User: An exposed isoleucine, with acidic residues all around it, marks the site on my target, a bacterial DUF5606 domain-containing protein. How does my 92-residue minibinder sit against it?

Target sequence: MTLDKIVAIAGRPGLFEMVAQSRSGIIARSLVDGKRISSPINNQISVMTEIQIFCIGSEMPLTEVFDKMIAYEKGAVARISPKANKIDLEAYFFEVIDNYDDERVYPSDIKKIIQWYNILVSSKVIGLSEKKNKKATAETSTKENDSEQ

Starting binder: PSPEEIERRFKENVKEALEFLEKVGTKEAKRNGEKIRDLAKKLSEGEEAAFNLFKHILNEIKEKDGLSEELFEKVLKSVKDYYEMKVEEKRQ

Folding the sequences together gives this model.
């Protein structure tokens, strides 16, 4: 499953998979409880694949942030609570992205990214099986020395 | 050196770095000083992420605010020694 249909909806906790789109809004299914909802077209909707995270001198797609979190957590939910204090959230995020822009990425953004990550992992939308070609597990059939990682 | 001496050197050298940042006086230096103070507390819990962020910020202070190489190395060594002591205590 790709993240191009996974959205955050303003005023609603969690993440949703877009099921259908109409002139009056969207129909989405919660990744948390599986319930379908209707959201008016005027609600702020954030598509996971369109979000960028500020880094020093660049921006990183949120999908790449999740890839790095998968690698760091070895496919598990985050080892840190989203309710952790500010410095703990910052220290955690620095482990994931050592050049993130801490003047533009706030602890509240980090909290939200961790919450989204945990939802995506728990609902099996992302995980090691989708990232096996980024791990050295896929190289066995070619028997070449893969030194990219 | 004894655990008490390692802790004493850590506290003294961190204090010196904080005093340097206060003399620099910029908004960024004050913000980094607050982070260093908070991270120093987290180091007593043996947290590797706190140690890594501490090192990163100390490098920024050296590169951007002109912390001397001598003070940088002295602070870094004492922070590393303290962190390693706390990690060993936690393992037991």
């Amino acid at each position: 499953m790709t993240l191009d249909k996974i959205v955050a909806i303003a005023g609603r906790p969690g993440l949703f998979e877009m099921v259908a789109q109409s002139r009056s809004g969207i129909i989405a299914r919660s990744l948390v409880d599986g319930k379908r909802i209707s959201s008016p077209i005027n609600n702020q909707i954030s598509v996971m694949t369109e979000i960028q995270i500020f880094c020093i001198g660049s921006e990183m797609p949120l999908t790449e942030v999740f890839d790095k979190m998968i690698a760091y957590e070895k496919g598990a939910v985050a080892r840190i609570s989203p309710k952790a204090n500010k410095i703990d959230l910052e220290a955690y995020f620095f482990e994931v992205i050592d050049n993130y822009d801490d003047e533009r990425v706030y602890p509240s953004d980090i909290k939200k990214i961790i919450q989204w990550y945990n939802i995506l992992v728990s609902s099996k939308v992302i995980g090691l099986s989708e990232k096996k070609n980024k791990k050295a597990t896929a190289e066995t059939s070619t028997k070449e020395n893969d030194s990219e990682q | 050196p004894s655990p008490e001496e390692i802790e004493r050197r850590f506290k003294e050298n961190v204090k010196e770095a904080l005093e340097f940042l206060e003399k620099v006086g910029t908004k960024e230096a004050k913000r980094n000083g607050e982070k260093i103070r908070d991270l120093a507390k987290k180091l007593s819990e043996g947290e590797e992420a706190a140690f890594n962020l501490f090192k990163h910020i100390l490098n920024e202070i050296k590169e951007k605010d002109g912390l001397s190489e001598e003070l940088f190395e002295k602070v870094l060594k004492s922070v590393k020694d303290y962190y390693e002591m706390k990690v060993e205590e936690k393992r037991q």

Advisor: Every structure here is computed rather than measured, and so is every change in binding, which expresses how a predictive model rates that variant's interface.

The target presents Ile87, Asp88, Glu90, Ala91, Phe94 and Glu95 on a helical stretch, with Asp102 and Glu103 in a loop. From the binder's second helix, Lys35, Asp38 and Leu39 gather around Ile87, while Arg31, Lys35 and Lys42 form salt bridges. From its third helix, Ala49, Asn52, Leu53 and His56 cover the surface between Glu90 and Glu95. This binder is our reference until a better design replaces it.

User: What does R31Y+K35V do?

Advisor: The pair is predicted to be very harmful. In the reference, binder Arg31 forms salt bridges with target Asp102 and Glu103, and Lys35 with Glu90 and Asp102. The variant cannot be placed reliably on the target. Losing positive charge beside these acids is a plausible cause, though neither edit can be singled out.

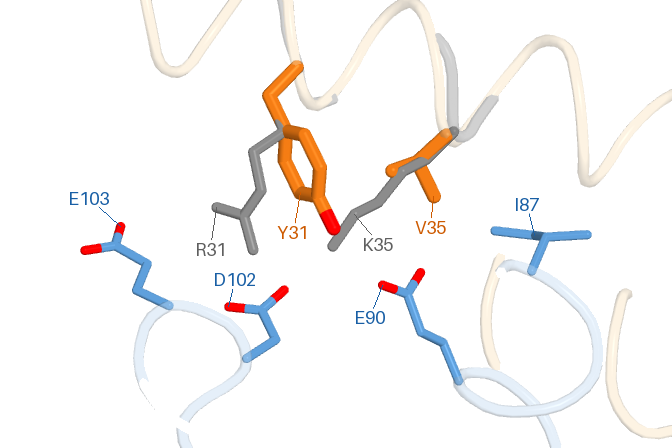
R31Y+K35V is laid onto the reference pose near target Ile87, Glu90, Asp102 and Glu103, with old side chains gray, new ones orange and target residues blue. Dashes in these pictures mark polar contacts in a single prediction; a bond that most other predictions lack is treated as absent in the text.

User: What about L53F, on the third helix?

Advisor: L53F is expected to enhance affinity. Binder Leu53 rests against target Glu90, Ala91 and Phe94. Phenylalanine keeps those neighbors and also reaches Ile87, so the larger ring probably fills this space more completely. This design becomes the reference.

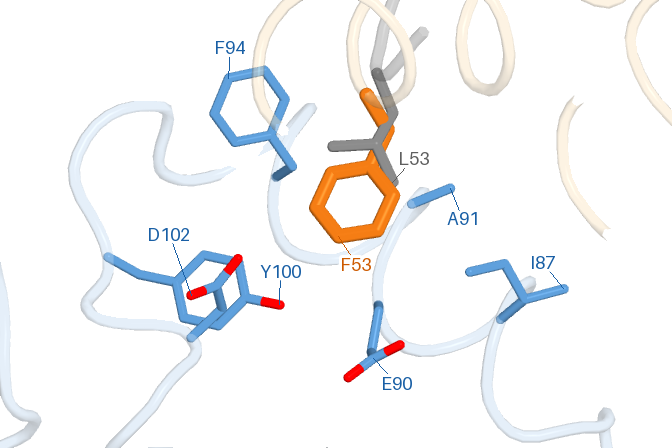
L53F is shown among target Ile87, Glu90, Ala91 and Phe94.

User: And D38I+L39S?

Advisor: Together they are expected to reduce affinity sharply. Binder Asp38 and Leu39 both lean on target Ile87, and with both replaced no dependable binding arrangement emerges. A small polar serine may cover isoleucine poorly, but this design cannot separate the edits.

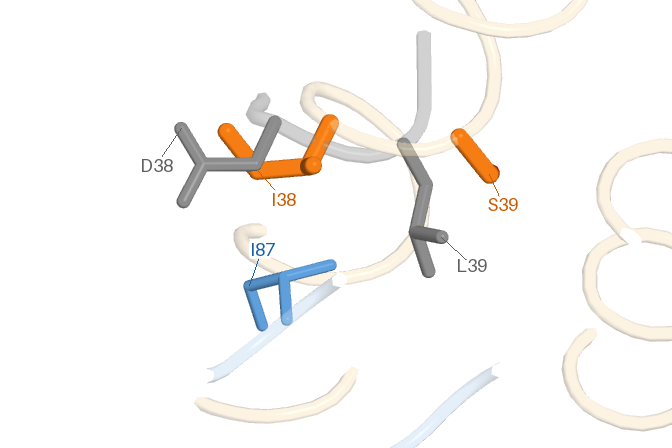
D38I+L39S appears beside target Ile87.

User: How does E60Y fare?

Advisor: It is predicted to be strongly harmful. Binder Glu60, on the third helix, lies near the like charges of target Asp102 and Glu103, so replacing it might seem a relief. Yet the tyrosine variant's placement is uncertain, leaving no contacts to explain the result. Removing the negative charge is apparently not enough.

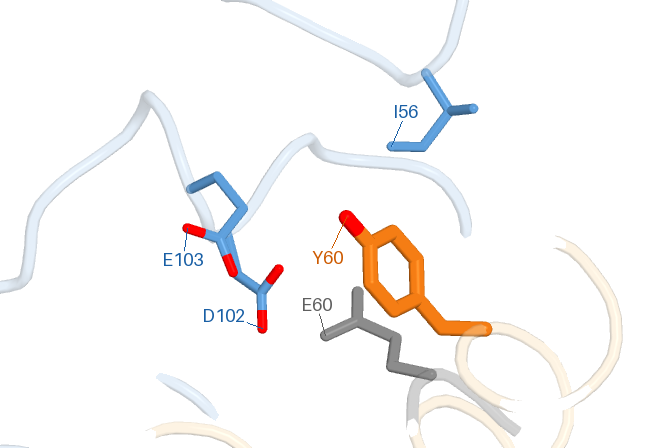
E60Y is shown with target Ile56, Asp102 and Glu103.

User: What happens with H56A?

Advisor: Affinity is expected to be greatly reduced. Binder His56 lies against target Phe94 in the reference, whereas the alanine variant yields no trustworthy complex. A methyl group presumably cannot replace the broad surface that one ring offers another.

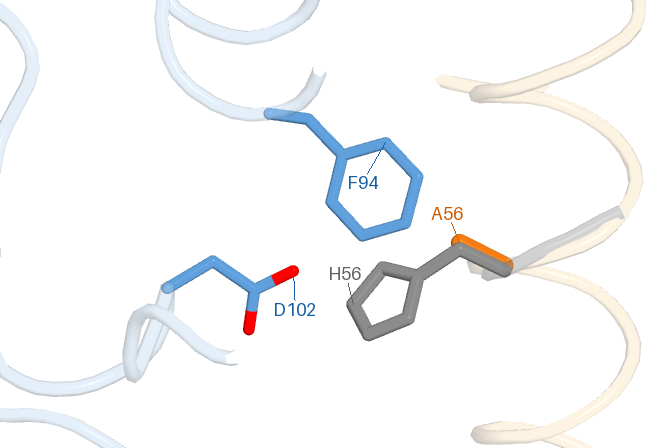
H56A is laid onto the reference pose beside target Phe94 and Asp102.

User: And A49M?

Advisor: This edit is predicted to be harmful. Binder Ala49 touches target Glu95, and methionine keeps that contact while extending to Tyr92. The contacts alone do not explain the loss, though a long, flexible side chain may be costly to accommodate here.

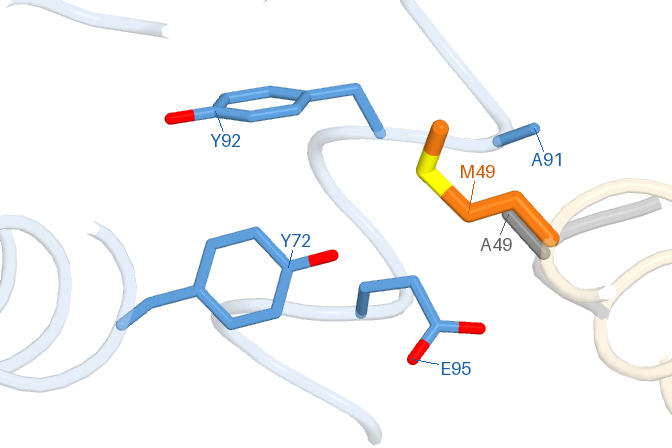
A49M appears with target Tyr72, Ala91, Tyr92 and Glu95.

User: What does E60K do?

Advisor: E60K is expected to enhance affinity greatly. Where the binder's glutamate faces target Asp102 and Glu103 with the same charge, lysine forms salt bridges to both and settles against Asp102. Turning repulsion into attraction, which tyrosine cannot do, likely accounts for the gain. The reference now carries L53F+E60K.

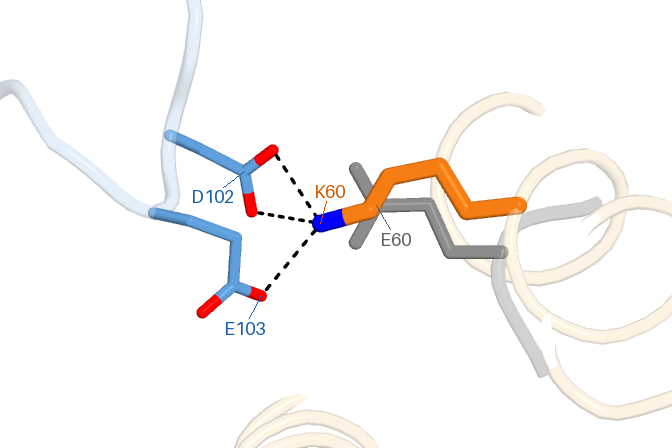
E60K is shown facing target Asp102 and Glu103.

User: How about K35H?

Advisor: The prediction is that it is harmful. Binder Lys35 forms salt bridges with target Glu90 and Asp102 and a hydrogen bond to the Asp102 backbone. Histidine still touches Ile87 and hydrogen-bonds to Glu90, but gives up those links.

Elsewhere, binder Arg31 trades its bridge to Glu103 for one to Glu90 and bonds to the Asp102 backbone, while binder Lys64 pairs with Glu103. This reshuffling seems not to make up for a mostly neutral residue at position 35.

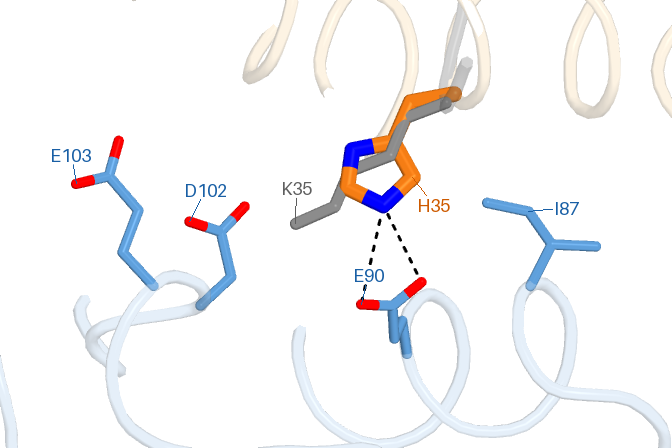
K35H is shown with target Ile87, Glu90, Asp102 and Glu103.

User: What is the effect of L39A?

Advisor: It is expected to reduce affinity substantially. Alanine still touches target Ile87, as leucine does, but binder Lys35 slips off Ile87 and binder Glu28 no longer rests on target Glu103. Leucine's bulk probably both covers the isoleucine and keeps the second helix seated.

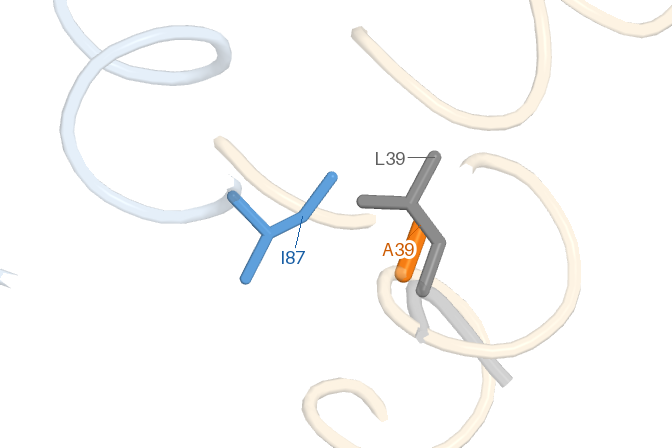
L39A appears next to target Ile87.

User: And F53L, with Lys60 now in place?

Advisor: Going back to leucine is predicted to be very harmful. It retains target Glu90, Ala91 and Phe94 but falls short of Ile87. This mirrors L53F and supports the idea that spanning from Ile87 to Phe94 matters.

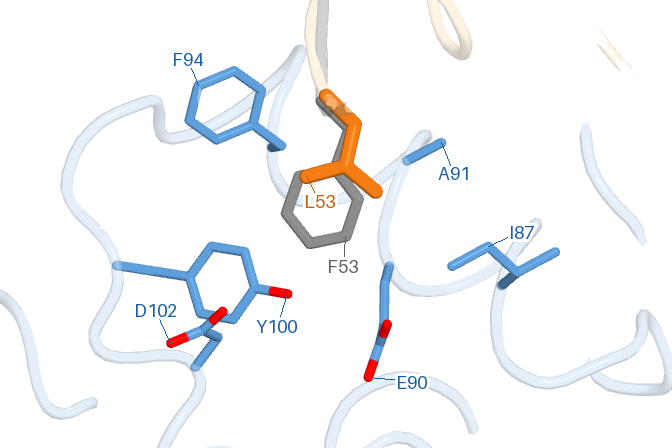
F53L is shown among target Ile87, Glu90, Ala91 and Phe94.

User: What about K35E?

Advisor: K35E is expected to reduce affinity by a wide margin. Glutamate stays against target Ile87 and finds a salt bridge with target Lys86, but it loses lysine's bonds to Glu90 and Asp102 and puts negative charge beside Glu90. Target Glu103 also gains binder Lys64 as a partner while losing its bridge to Arg31 and its packing with Glu28. The charge mismatch likely outweighs the new pairings.

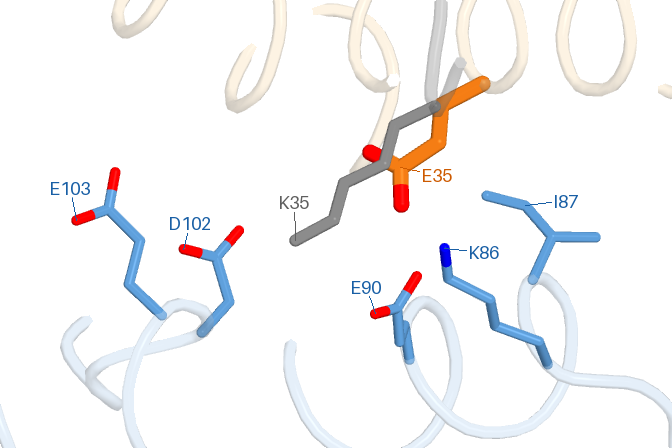
K35E appears with target Lys86, Ile87, Glu90, Asp102 and Glu103.

User: How does E28R+A50H turn out?

Advisor: The combination is predicted to be helpful. On the binder's second helix, Arg28 replaces a like charge near target Glu103 with a salt bridge, although Arg31 loses its own bridge there. On the third, Ala50 only grazes target Ala91, whereas His50 hydrogen-bonds to Asp88. Either edit or both could be responsible, and both join the reference.

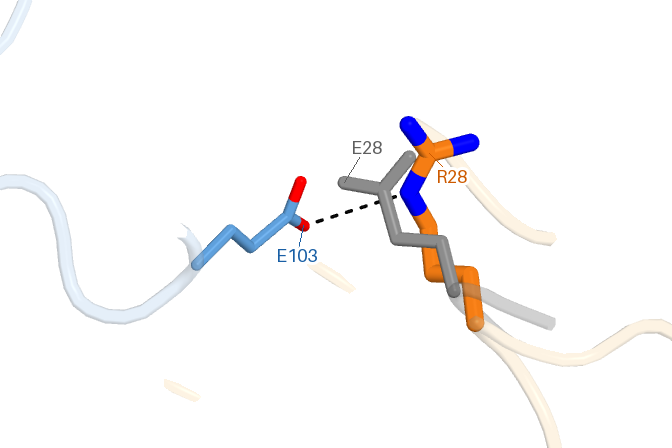
The E28R edit is shown beside target Glu103.

User: And K60R?

Advisor: It is predicted to be harmless, with no clear gain. Arginine keeps the salt bridge to target Glu103 and exchanges lysine's contacts with Asp102 for packing against the target's Ile56. Either positive side chain appears to suit this spot. The reference keeps Lys60.

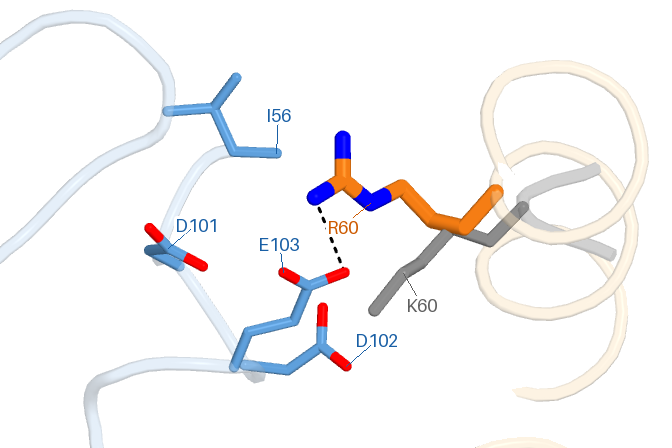
K60R is shown with target Ile56, Asp101, Asp102 and Glu103.

User: What does K35Y do?

Advisor: Tyrosine here is expected to reduce affinity. It lies against target Ile87 and Glu90, but offers Glu90 a hydrogen bond in place of lysine's salt bridge. Binder Asp38 also leaves Ile87, while binder Arg31 comes to rest on Glu103. As with histidine, a neutral hydrogen bond seems a poor substitute for charge.

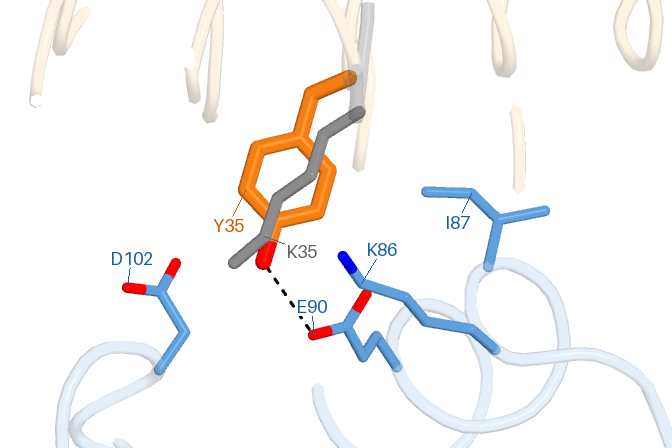
K35Y appears among target Lys86, Ile87, Glu90 and Asp102.

User: What about L39F+A49I?

Advisor: This design's edits are predicted to be severely harmful. In the reference, binder Leu39 meets target Ile87, and Ala49 meets Ala91 and Glu95. Neither replacement stays in consistent touch with the target. The hydrogen bonds from binder His50 to Asp88 and Asn52 to Glu95 disappear, binder Lys42 leaves Ile87, and binder Asp38 ends up near the like charge of Asp88. Added bulk may dislodge the helices, though each edit's share is unknown.

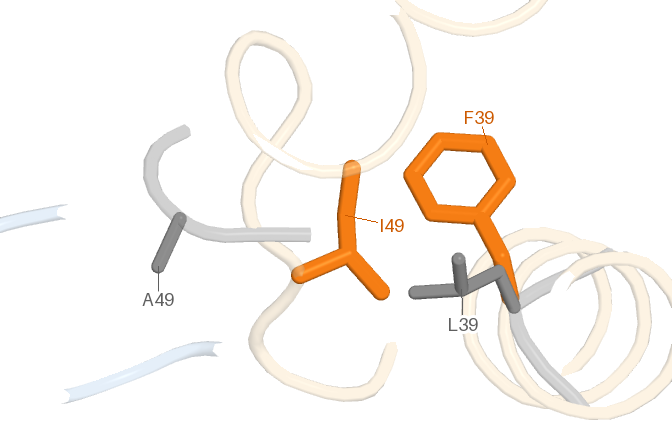
L39F+A49I is shown with the old binder laid onto the new pose and no target residue near enough to draw.

User: How does F53Y compare?

Advisor: Affinity is expected to stay about the same. Like phenylalanine, tyrosine contacts target Ile87, Glu90, Ala91 and Phe94, and it adds a hydrogen bond to Glu90. That bond may only repay the cost of taking the hydroxyl out of water. Phe53 stays in the reference.

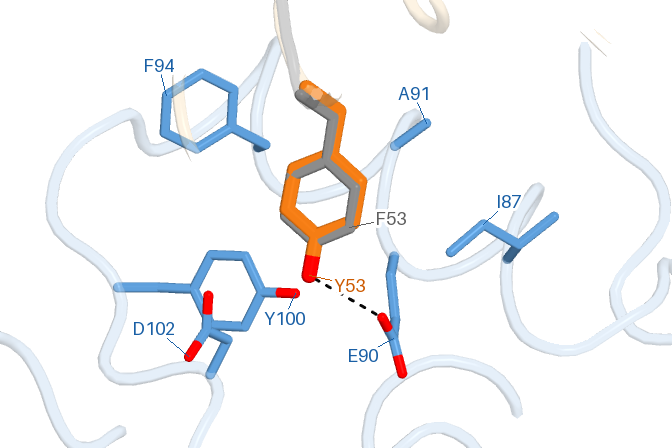
F53Y is shown with target Ile87, Glu90, Ala91 and Phe94.

User: And F53W?

Advisor: Tryptophan is predicted to be harmless, but no better. It preserves phenylalanine's contacts, extends to target Tyr100 and Asp102, and hydrogen-bonds to Glu90. Once a ring spans Ile87 to Phe94, further reach seems to add little, and the reference is unchanged.

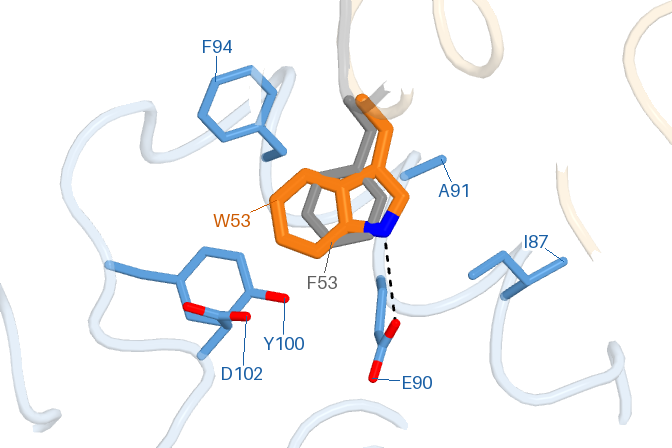
F53W appears among target Ile87, Glu90, Ala91, Phe94, Tyr100 and Asp102.

User: Which design is best overall?

Advisor: The one carrying E28R+A50H+L53F+E60K, which is predicted to bind far better than the starting binder.

Its sequence: PSPEEIERRFKENVKEALEFLEKVGTKRAKRNGEKIRDLAKKLSEGEEAHFNFFKHILNKIKEKDGLSEELFEKVLKSVKDYYEMKVEEKRQ

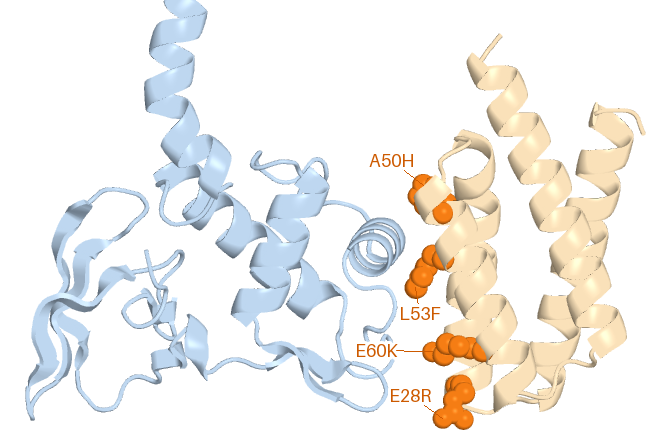
The whole final complex shows the target in pale blue and the binder in pale orange, with the side chains of E28R+A50H+L53F+E60K as orange spheres.

User: So what does this target want from a binder?

Advisor: The predictions favor a close-fitting hydrophobic center bordered by positive charge. In the center, they favor an aromatic ring at binder position 53 that reaches from target Ile87 to Phe94, with phenylalanine, tyrosine and tryptophan about equal. Around it, they favor binder Leu39 on Ile87, His56 against Phe94, and a small Ala49 beside Ala91 and Glu95.

At the border, they favor lysine at binder position 35 for target Glu90, and lysine or arginine at 60 for the loop bearing Asp102 and Glu103. Binder Arg28 facing Glu103 and His50 facing Asp88 are supported as a pair.

They disfavor acidic residues or tyrosine at binder positions 35 and 60, histidine at 35, alanine at 39 or 56, leucine at 53, methionine at 49, and enlarging 39 and 49 together. Extra contacts do not by themselves improve predicted binding, which seems to depend more on covering target Ile87 and Phe94 and meeting the surrounding acids with opposite charge.